# Mutating an antibody Fv against Nocardia EspC

The target is the excreted virulence factor EspC from Nocardia, or possibly one domain of it: MGISIAVQNQIHELVRSFHGPVATTLAEMALEAPTGTMLGGIHAYADTMFNSYQLTLLLDELSKTVTRNEREDEVVHVLREAARDAIDRHGYLWFSGD

The starting Fv, numbered sequentially along each chain: VH: QVQLQESGAELVRPGASVKLSCKASGYTFTNYSINWVKQRPGQGLEWIGNIFPDDGDTNYNQKFKDKATLTVDKSSNTAYIQLSSPTSEDSAVYYCTRGKLDSEYWGQGTTLTVSA VL: DIQLTQSPALMSASPGEKVTMTCSASSSVIDMYWYQQKPRSSPKPWIYLTSNLASGVPARFSGSGSGTSYSLTISSMEAEDAATYYCQQYKSSLRTFGGGTKLELK

Folding the sequences together gives this model.
């Protein structure tokens, strides 16, 4: 139960993916995030795609995020790594909710 | 508040296995990783590895994979580092830290001396 | 493995001077973390996620950078800022420290 993350290149080919415990914590964070935030725009029960511009907004938001525990810190690290990878490729992040 | 109390200084002979401890208090032990960092006299910092107390999962710097073993005892909120076959190269201060982006805490360090 | 090179290894500054030190990574990293260490003391978290000050860190400190090049800046040196500063990166669950920059009061 969670949100998995896939880095896609400019033509939507899969570059890498992130699974495991981070996916559960990301889903919890997304559901609890304030309306209007990038994090809150990631759907826990559907698919969401962010383009490179949206990912720059996500990175800025994550640089200011106060987390409650280290599991959330891990999500922040993974999201920032994935977002940077996607931006550098002029690509996308694909979020697969359950 | 959050405290990491490390065990006292150790003087050991080469080859005599040693186990250093880090007792945590002031927070929920299973919510945060414990990292171990080595610092030789007058030298910089080396990350040894970490352990997640909730499931015992570990990550090691490859340099220390055959030297260090990280464990936890959840009932006593204590993390351990065991050093196998110590040599003079293992003489250093060993720090434990509680991982958290905005509120990382460091123990006071344990000095290990491995004398010939 | 990612290697972090800090420059300069040793520097001095007078009270009130602006101080800038750098941390260069052998390949691109996501963020940089900084620690302050004084003699006979454990390192203290100083800056996390490149630009966020840890609790209790004076506002005269700032961090910046991206990719392979990161810096720590003190807008106006104070005597208490004399210390060794270490950068540290986190990638793929592994952490690496730089060799340190020792900042002395001139």
């Amino acid at each position: 139960m969670g949100i998995s993350i896939a880095v896609q290149n400019q033509i939507h080919e899969l570059v890498r993916s992130f699974h495991g415990p981070v996916a559960t914590t990301l889903a919890e964070m997304a559901l609890e995030a304030p309306t209007g935030t990038m994090l809150g725009g990631i759907h826990a029960y559907a698919d969401t795609m962010f383009n490179s511009y949206q990912l720059t907004l996500l990175l800025d938001e994550l640089s200011k995020t106060v987390t409650r525990n280290e599991r959330e810190d891990e999500v922040v690290h993974v999201l920032r790594e994935a977002a940077r990878d996607a931006i550098d490729r002029h690509g996308y992040l694909w979020f697969s909710g359950d | 508040q959050v405290q990491l109390q490390e065990s006292g200084a150790e003087l050991v002979r080469p080859g005599a296995s040693v186990k250093l401890s880090c007792k945590a208090s002031g927070y929920t032990f299973t919510n945060y990783s414990i990292n171990w960092v080595k610092q030789r006299p007058g030298q910089g910092l080396e990350w040894i590895g970490n352990i997640f107390p909730d499931d015992g999962d570990t990550n090691y710097n490859q340099k220390f994979k055959d030297k260090a073993t990280l464990t936890v005892d959840k009932s006593s909120n204590t993390a351990y580092i065991q050093l196998s076959s110590p040599t003079s190269e293992d003489s250093a201060v060993y720090y434990c830290t509680r991982g958290k982006l905005d509120s990382e805490y460091w123990g006071q360090g344990t000095t290990l001396t491995v004398s010939a | 493995d990612i290697q972090l090179t800090q420059s300069p290894a040793l520097m001095s500054a007078s009270p009130g001077e602006k101080v800038t030190m750098t941390c260069s990574a052998s390949s691109s990293v996501i963020d940089m973390y900084w620690y302050q260490q004084k003699p006979r003391s454990s390192p203290k978290p100083w800056i996390y996620l490149t630009s966020n000050l840890a609790s209790g860190v004076p506002a005269r400190f700032s961090g910046s950078g991206s990719g392979t090049s990161y810096s720590l800046t003190i807008s106006s040196m104070e005597a208490e800022d004399a210390a060794t500063y270490y950068c540290q990166q986190y990638k793929s669950s592994l952490r690496t420290f730089g060799g340190g920059t020792k900042l002395e009061l001139k």

The structures and binding effects below may be plausible, but all are computed, not measured.

## The heavy-chain loops and target residues 67–77

The first variant is H:Asp54Pro (H: and L: mark the binder's heavy and light chains). In CDR-H2, H:Asp54 forms a salt bridge with target Arg71. Versus the starting design, our initial baseline, this variant is probably the weaker binder. No reliable bound structure emerges. Proline removes the charge and restricts the backbone, and either could be responsible.

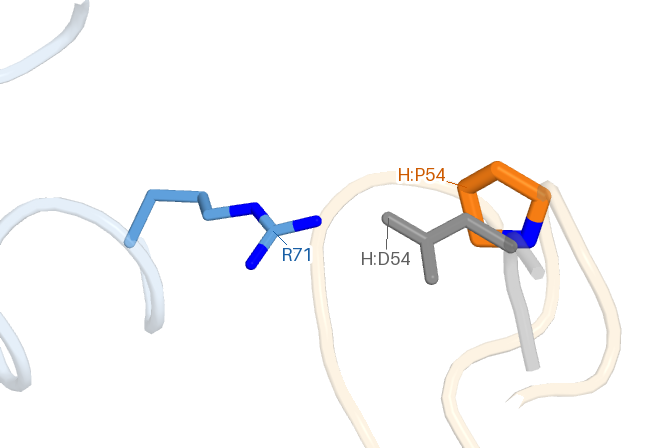
H:Asp54Pro beside target Arg71, with the old side chain gray, the new one orange and target residues blue. Only one of the repeated predictions is pictured each time, with dashes for its possible hydrogen bonds; the text counts only contacts that most of the models share.

H:Tyr32Ala trims a CDR-H1 ring that rests against target Asn69. The mutation compromises predicted affinity. Its contacts are uncertain, but a methyl group probably cannot cover that target loop as the ring does.

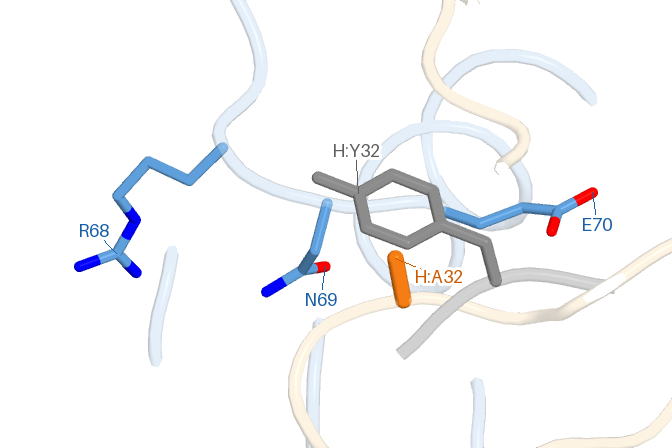
H:Tyr32Ala with target Arg68, Asn69 and Glu70.

H:Asp54Ser + H:Lys100Leu changes both the partner of target Arg71 and a CDR-H3 lysine. That lysine hydrogen-bonds to target Thr67, lies against Arg68 and Asn69, and forms a salt bridge with Asp73. With this pair, the Fv is expected to bind less tightly. The complex is not modelled convincingly. Losing the charge pairs is a plausible cause, though the blame cannot be divided here.

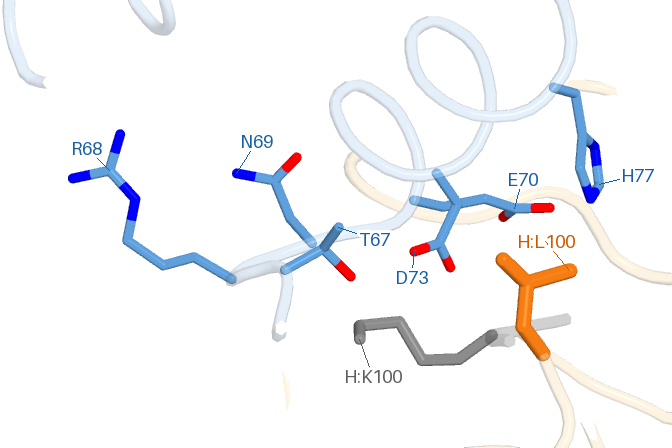
H:Lys100Leu laid onto the earlier pose, near target Thr67, Asn69 and Asp73.

H:Ser33Gln lengthens a CDR-H1 residue whose backbone and side chain both hydrogen-bond to target Glu70. The computed result is weaker binding, with no dependable geometry. Glutamine can donate hydrogen bonds too, but may be too long for a carboxylate already held against the backbone.

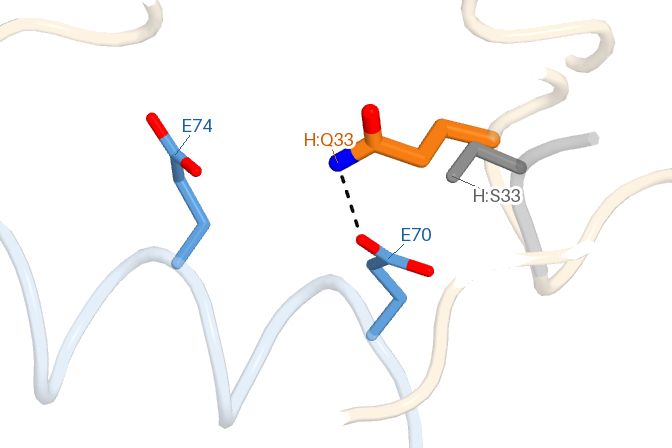
H:Ser33Gln with target Glu70 and Glu74.

H:Lys100His + H:Leu101Asp replaces the lysine and its neighbour, which contacts target Asp73, Val76 and His77 and makes a backbone hydrogen bond to Asp73. Predicted affinity decreases relative to the baseline, and the new contacts are unclear. Histidine is shorter than lysine and mostly neutral, while aspartate brings negative charge toward target Asp73, so either could hurt.

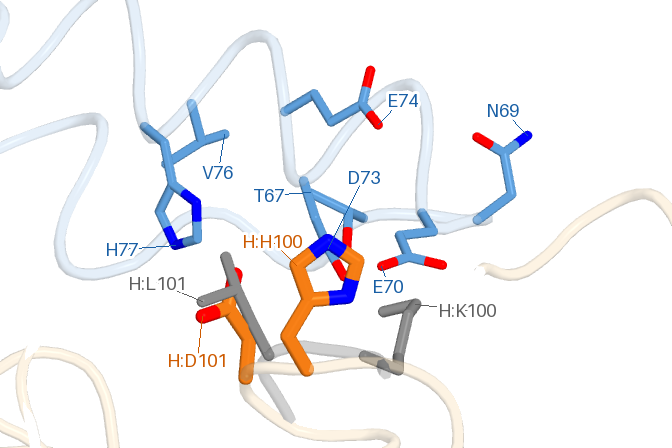
H:Lys100His + H:Leu101Asp laid onto the earlier pose, near target Asp73, Val76 and His77.

H:Leu101Phe puts an aromatic ring at that same patch of target Asp73, Val76 and His77. This variant is predicted to bind more strongly and becomes the baseline. Phenylalanine keeps the same partners and the backbone hydrogen bond, although L:Ile30 loses contact with target Glu81. The broader nonpolar side chain may cover the helix surface more fully.

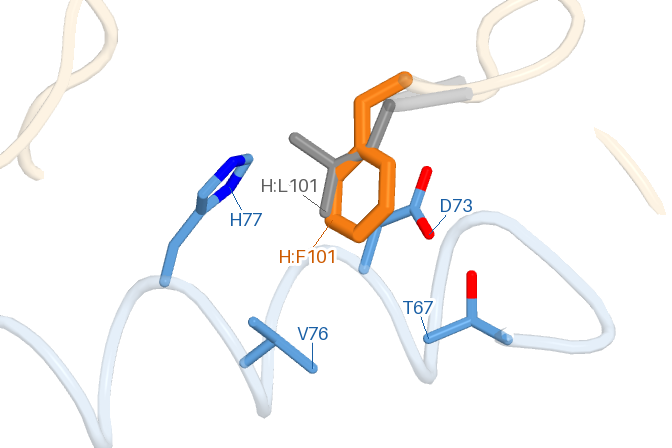
H:Leu101Phe with target Thr67, Asp73, Val76 and His77.

H:Asn31Asp adds a charge to a CDR-H1 residue that only grazes target Asn69 and Glu70. Against the new baseline, it is probably a far weaker binder. It cannot be placed reliably on the target. Since the shape hardly changes, repulsion from target Glu70 is a reasonable guess.

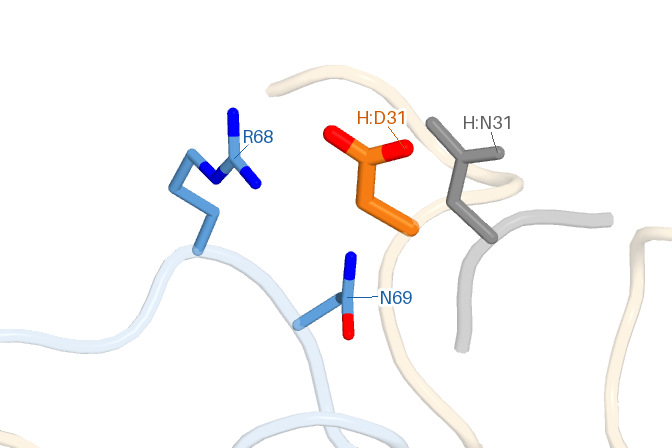
H:Asn31Asp with target Arg68 and Asn69.

H:Lys100Leu, now alone, replaces the lysine that lies along target residues 67–69 and pairs with Asp73. Modelled affinity is severely compromised, and no clear binding mode remains. Leucine offers hydrocarbon but no ammonium group, which suggests that packing cannot replace the salt bridge and hydrogen bonds.

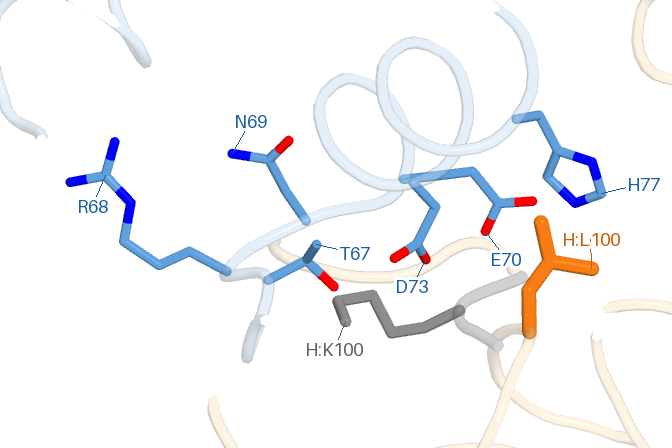
H:Lys100Leu with target Thr67, Arg68, Asn69 and Asp73.

## The flanks and centre of the interface

L:Ile30Gly removes a CDR-L1 side chain that sits against target Arg80 and Arg84. The Fv is expected to bind much less tightly, and its placement is uncertain. Arginines have hydrocarbon stems that isoleucine can lean on; glycine probably forfeits that packing and may loosen the loop.

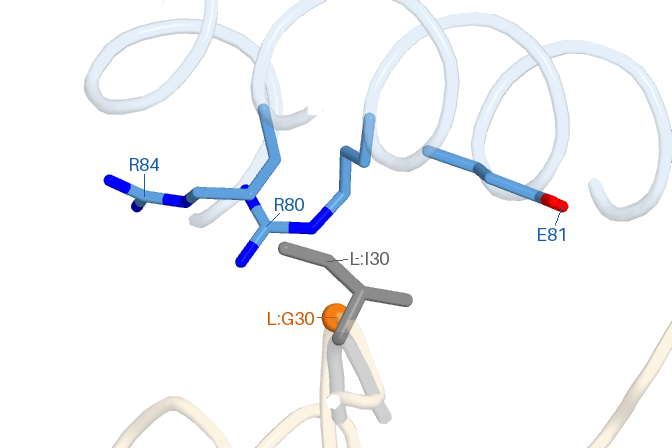
L:Ile30Gly laid onto the earlier pose, with target Arg80, Glu81 and Arg84.

H:Asp55Trp replaces a CDR-H2 aspartate that, in the current baseline, forms a salt bridge with target Arg71. The computed result is tighter binding, so the mutation joins H:Leu101Phe in the baseline. Tryptophan makes no consistent target contact, and H:Phe52 loses its packing against target Glu70. The contacts do not explain this gain.

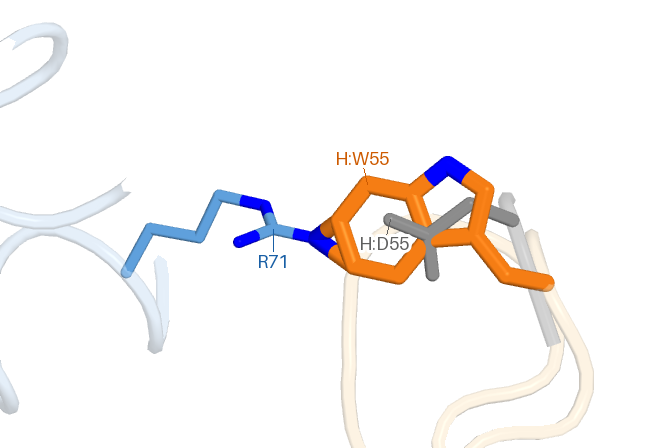
H:Asp55Trp with target Arg71.

H:Lys100Trp puts an indole where lysine bonds to target Thr67 and Asp73. Predicted affinity drops sharply relative to the baseline, with no trustworthy complex to inspect. As with leucine, nonpolar surface seems a poor substitute for a positive charge beside target Asp73.

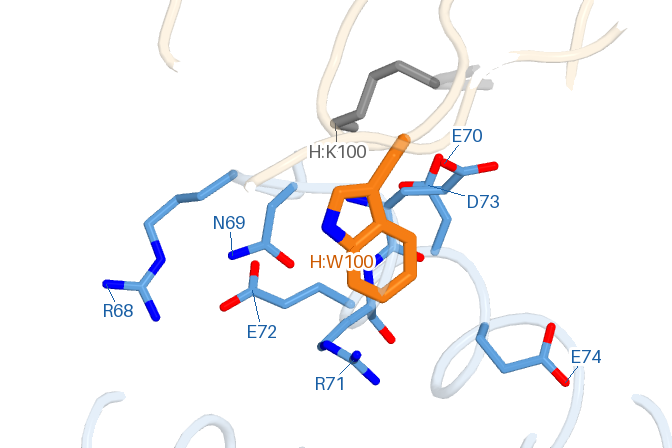
H:Lys100Trp laid onto the earlier pose, near target Asn69, Glu70 and Asp73.

H:Asp102Gly + L:Leu49Ile changes a CDR-H3 aspartate close to the like-charged target Asp73, and a CDR-L2 leucine that brushes target Leu62, Ser63, His77 and Arg80. The variant is predicted to bind far less strongly than the baseline. Its interface is unresolved. Any relief of repulsion may be outweighed by a floppier loop or by isoleucine's branching near the backbone, but neither mutation is tested alone.

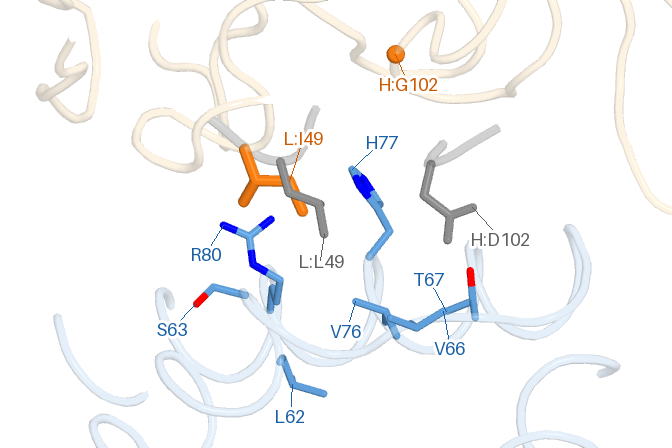
H:Asp102Gly + L:Leu49Ile with target Leu62, Ser63, His77 and Arg80.

L:Tyr33Pro replaces a CDR-L1 tyrosine that hydrogen-bonds to target His77. Versus the baseline, this is probably a much weaker binder. With no reliable structure, loss of that bond cannot be separated from proline's possible distortion of the backbone.

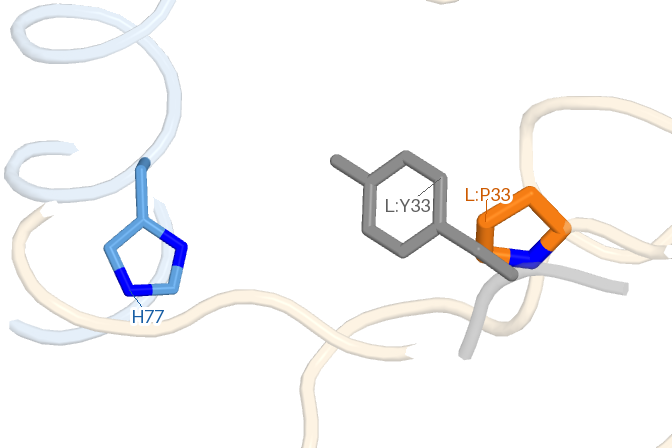
L:Tyr33Pro with target His77.

L:Ile30Asp puts a carboxylate where isoleucine now rests against target Arg80 and Glu81. Predicted affinity suffers badly, and no new contacts can be assigned. Together with the glycine result, this suggests that the position needs nonpolar bulk despite the nearby arginines. Target Glu81 may also repel the aspartate.

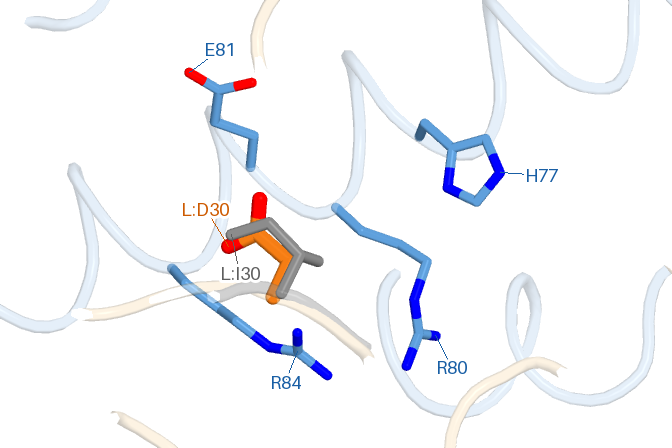
L:Ile30Asp with target His77, Arg80, Glu81 and Arg84.

H:Ser33Met exchanges the serine bonded to target Glu70 for a long thioether side chain. The Fv is expected to bind much less tightly and has no well-defined orientation. Methionine lacks the hydroxyl and, like glutamine, is larger, so a small hydrogen-bond donor seems the best fit.

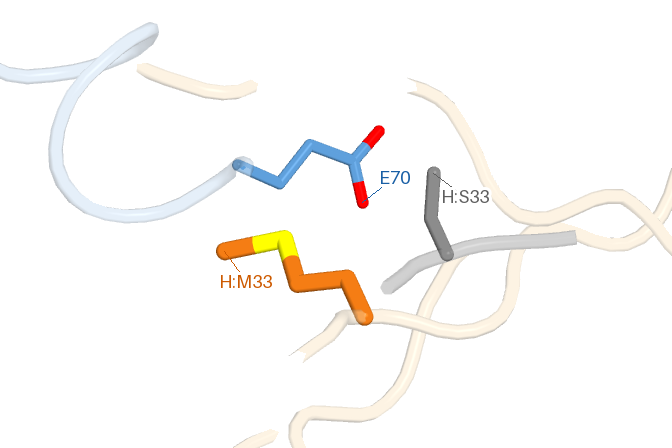
H:Ser33Met with target Glu70.

## The CDR3 loops

H:Glu104Thr + L:Ser92Asn alters CDR-H3 and CDR-L3 residues that have no consistent target contact. Predicted affinity increases, and both mutations enter the baseline. Neither new residue engages the target steadily, so contacts offer no explanation. Less negative charge or altered loop shape might help, but neither mutation can be credited alone.

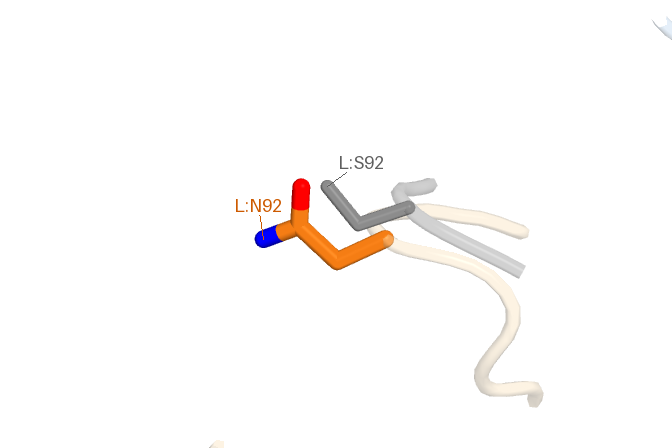
L:Ser92Asn, with no target residue near enough to draw.

H:Lys100Gly deletes the side chain that hydrogen-bonds to target Thr67, touches Asn69 and pairs with Asp73. This variant is modelled as binding far less strongly than the baseline. Glycine only skims target Glu70 and Asp73. Elsewhere, H:Phe52 gains packing against target Glu74, H:Trp55 meets target Arg71, and H:Asp102 no longer sits close to target Asp73. These shifts apparently cannot make up for the lysine's lost interactions.

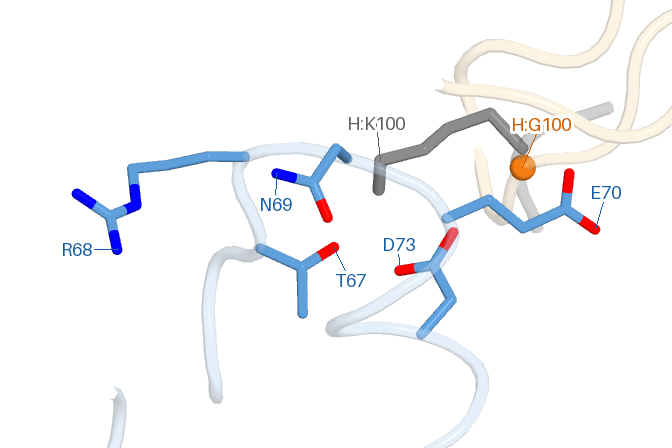
H:Lys100Gly with target Thr67, Asn69, Glu70 and Asp73.

H:Lys100Asp reverses the charge facing target Thr67 and Asp73. Compared with the baseline, it is probably a far weaker binder. No credible complex results, plausibly because a salt bridge gives way to repulsion between carboxylates.

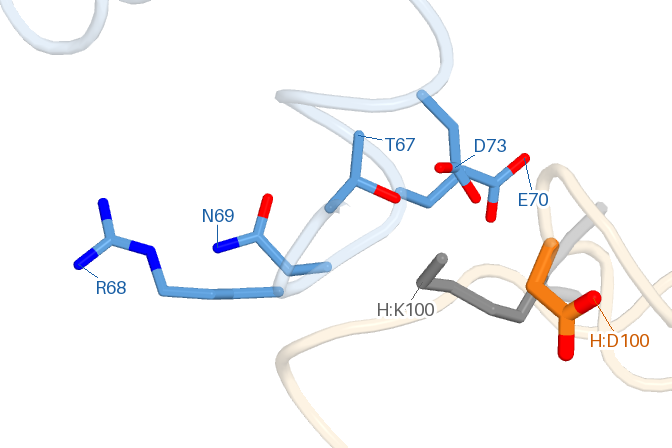
H:Lys100Asp with target Thr67, Asn69, Glu70 and Asp73.

## The whole interface

The best design carries H:Asp55Trp + H:Leu101Phe + H:Glu104Thr + L:Ser92Asn and is predicted to bind far better than the start, with a confidently modelled interface: VH: QVQLQESGAELVRPGASVKLSCKASGYTFTNYSINWVKQRPGQGLEWIGNIFPDWGDTNYNQKFKDKATLTVDKSSNTAYIQLSSPTSEDSAVYYCTRGKFDSTYWGQGTTLTVSA VL: DIQLTQSPALMSASPGEKVTMTCSASSSVIDMYWYQQKPRSSPKPWIYLTSNLASGVPARFSGSGSGTSYSLTISSMEAEDAATYYCQQYKNSLRTFGGGTKLELK

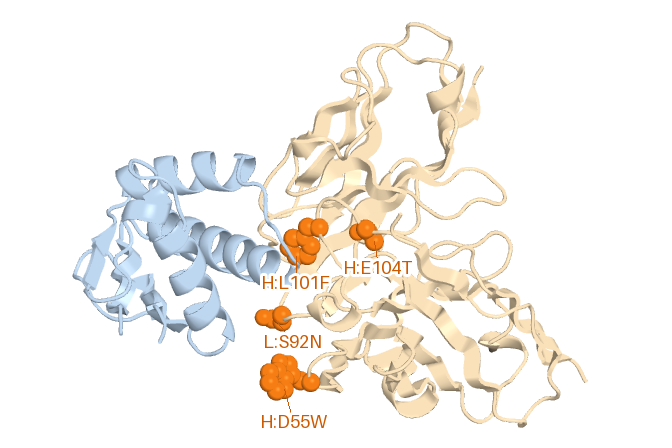
The final complex, with the target pale blue, the binder pale orange and the mutated side chains as orange spheres.

Above all, the predictions favor H:Lys100, whose long, positively charged side chain links target Thr67 and Asp73. Next to it, they prefer H:Phe101 to leucine against target Asp73 and His77. They also favor a small hydroxyl at H:Ser33 for target Glu70, a ring at H:Tyr32 for target Asn69, and a carboxylate at H:Asp54 for target Arg71.

On the light chain, they favor nonpolar bulk at L:Ile30 against target Arg80, Glu81 and Arg84. The final model also pairs L:Asp31 with target Arg80, L:Arg95 with target Glu70, L:Tyr90 with target Glu74 and His77, and L:Asn52 with the backbone of target Ser63, though no variant tests these. H:Trp55 and the H:Thr104 + L:Asn92 pair are favored without steady target contacts.

The predictions argue against replacing H:Lys100, enlarging H:Ser33, adding negative charge at H:Asn31 or L:Ile30, and putting proline or glycine in place of side chains that contact the target.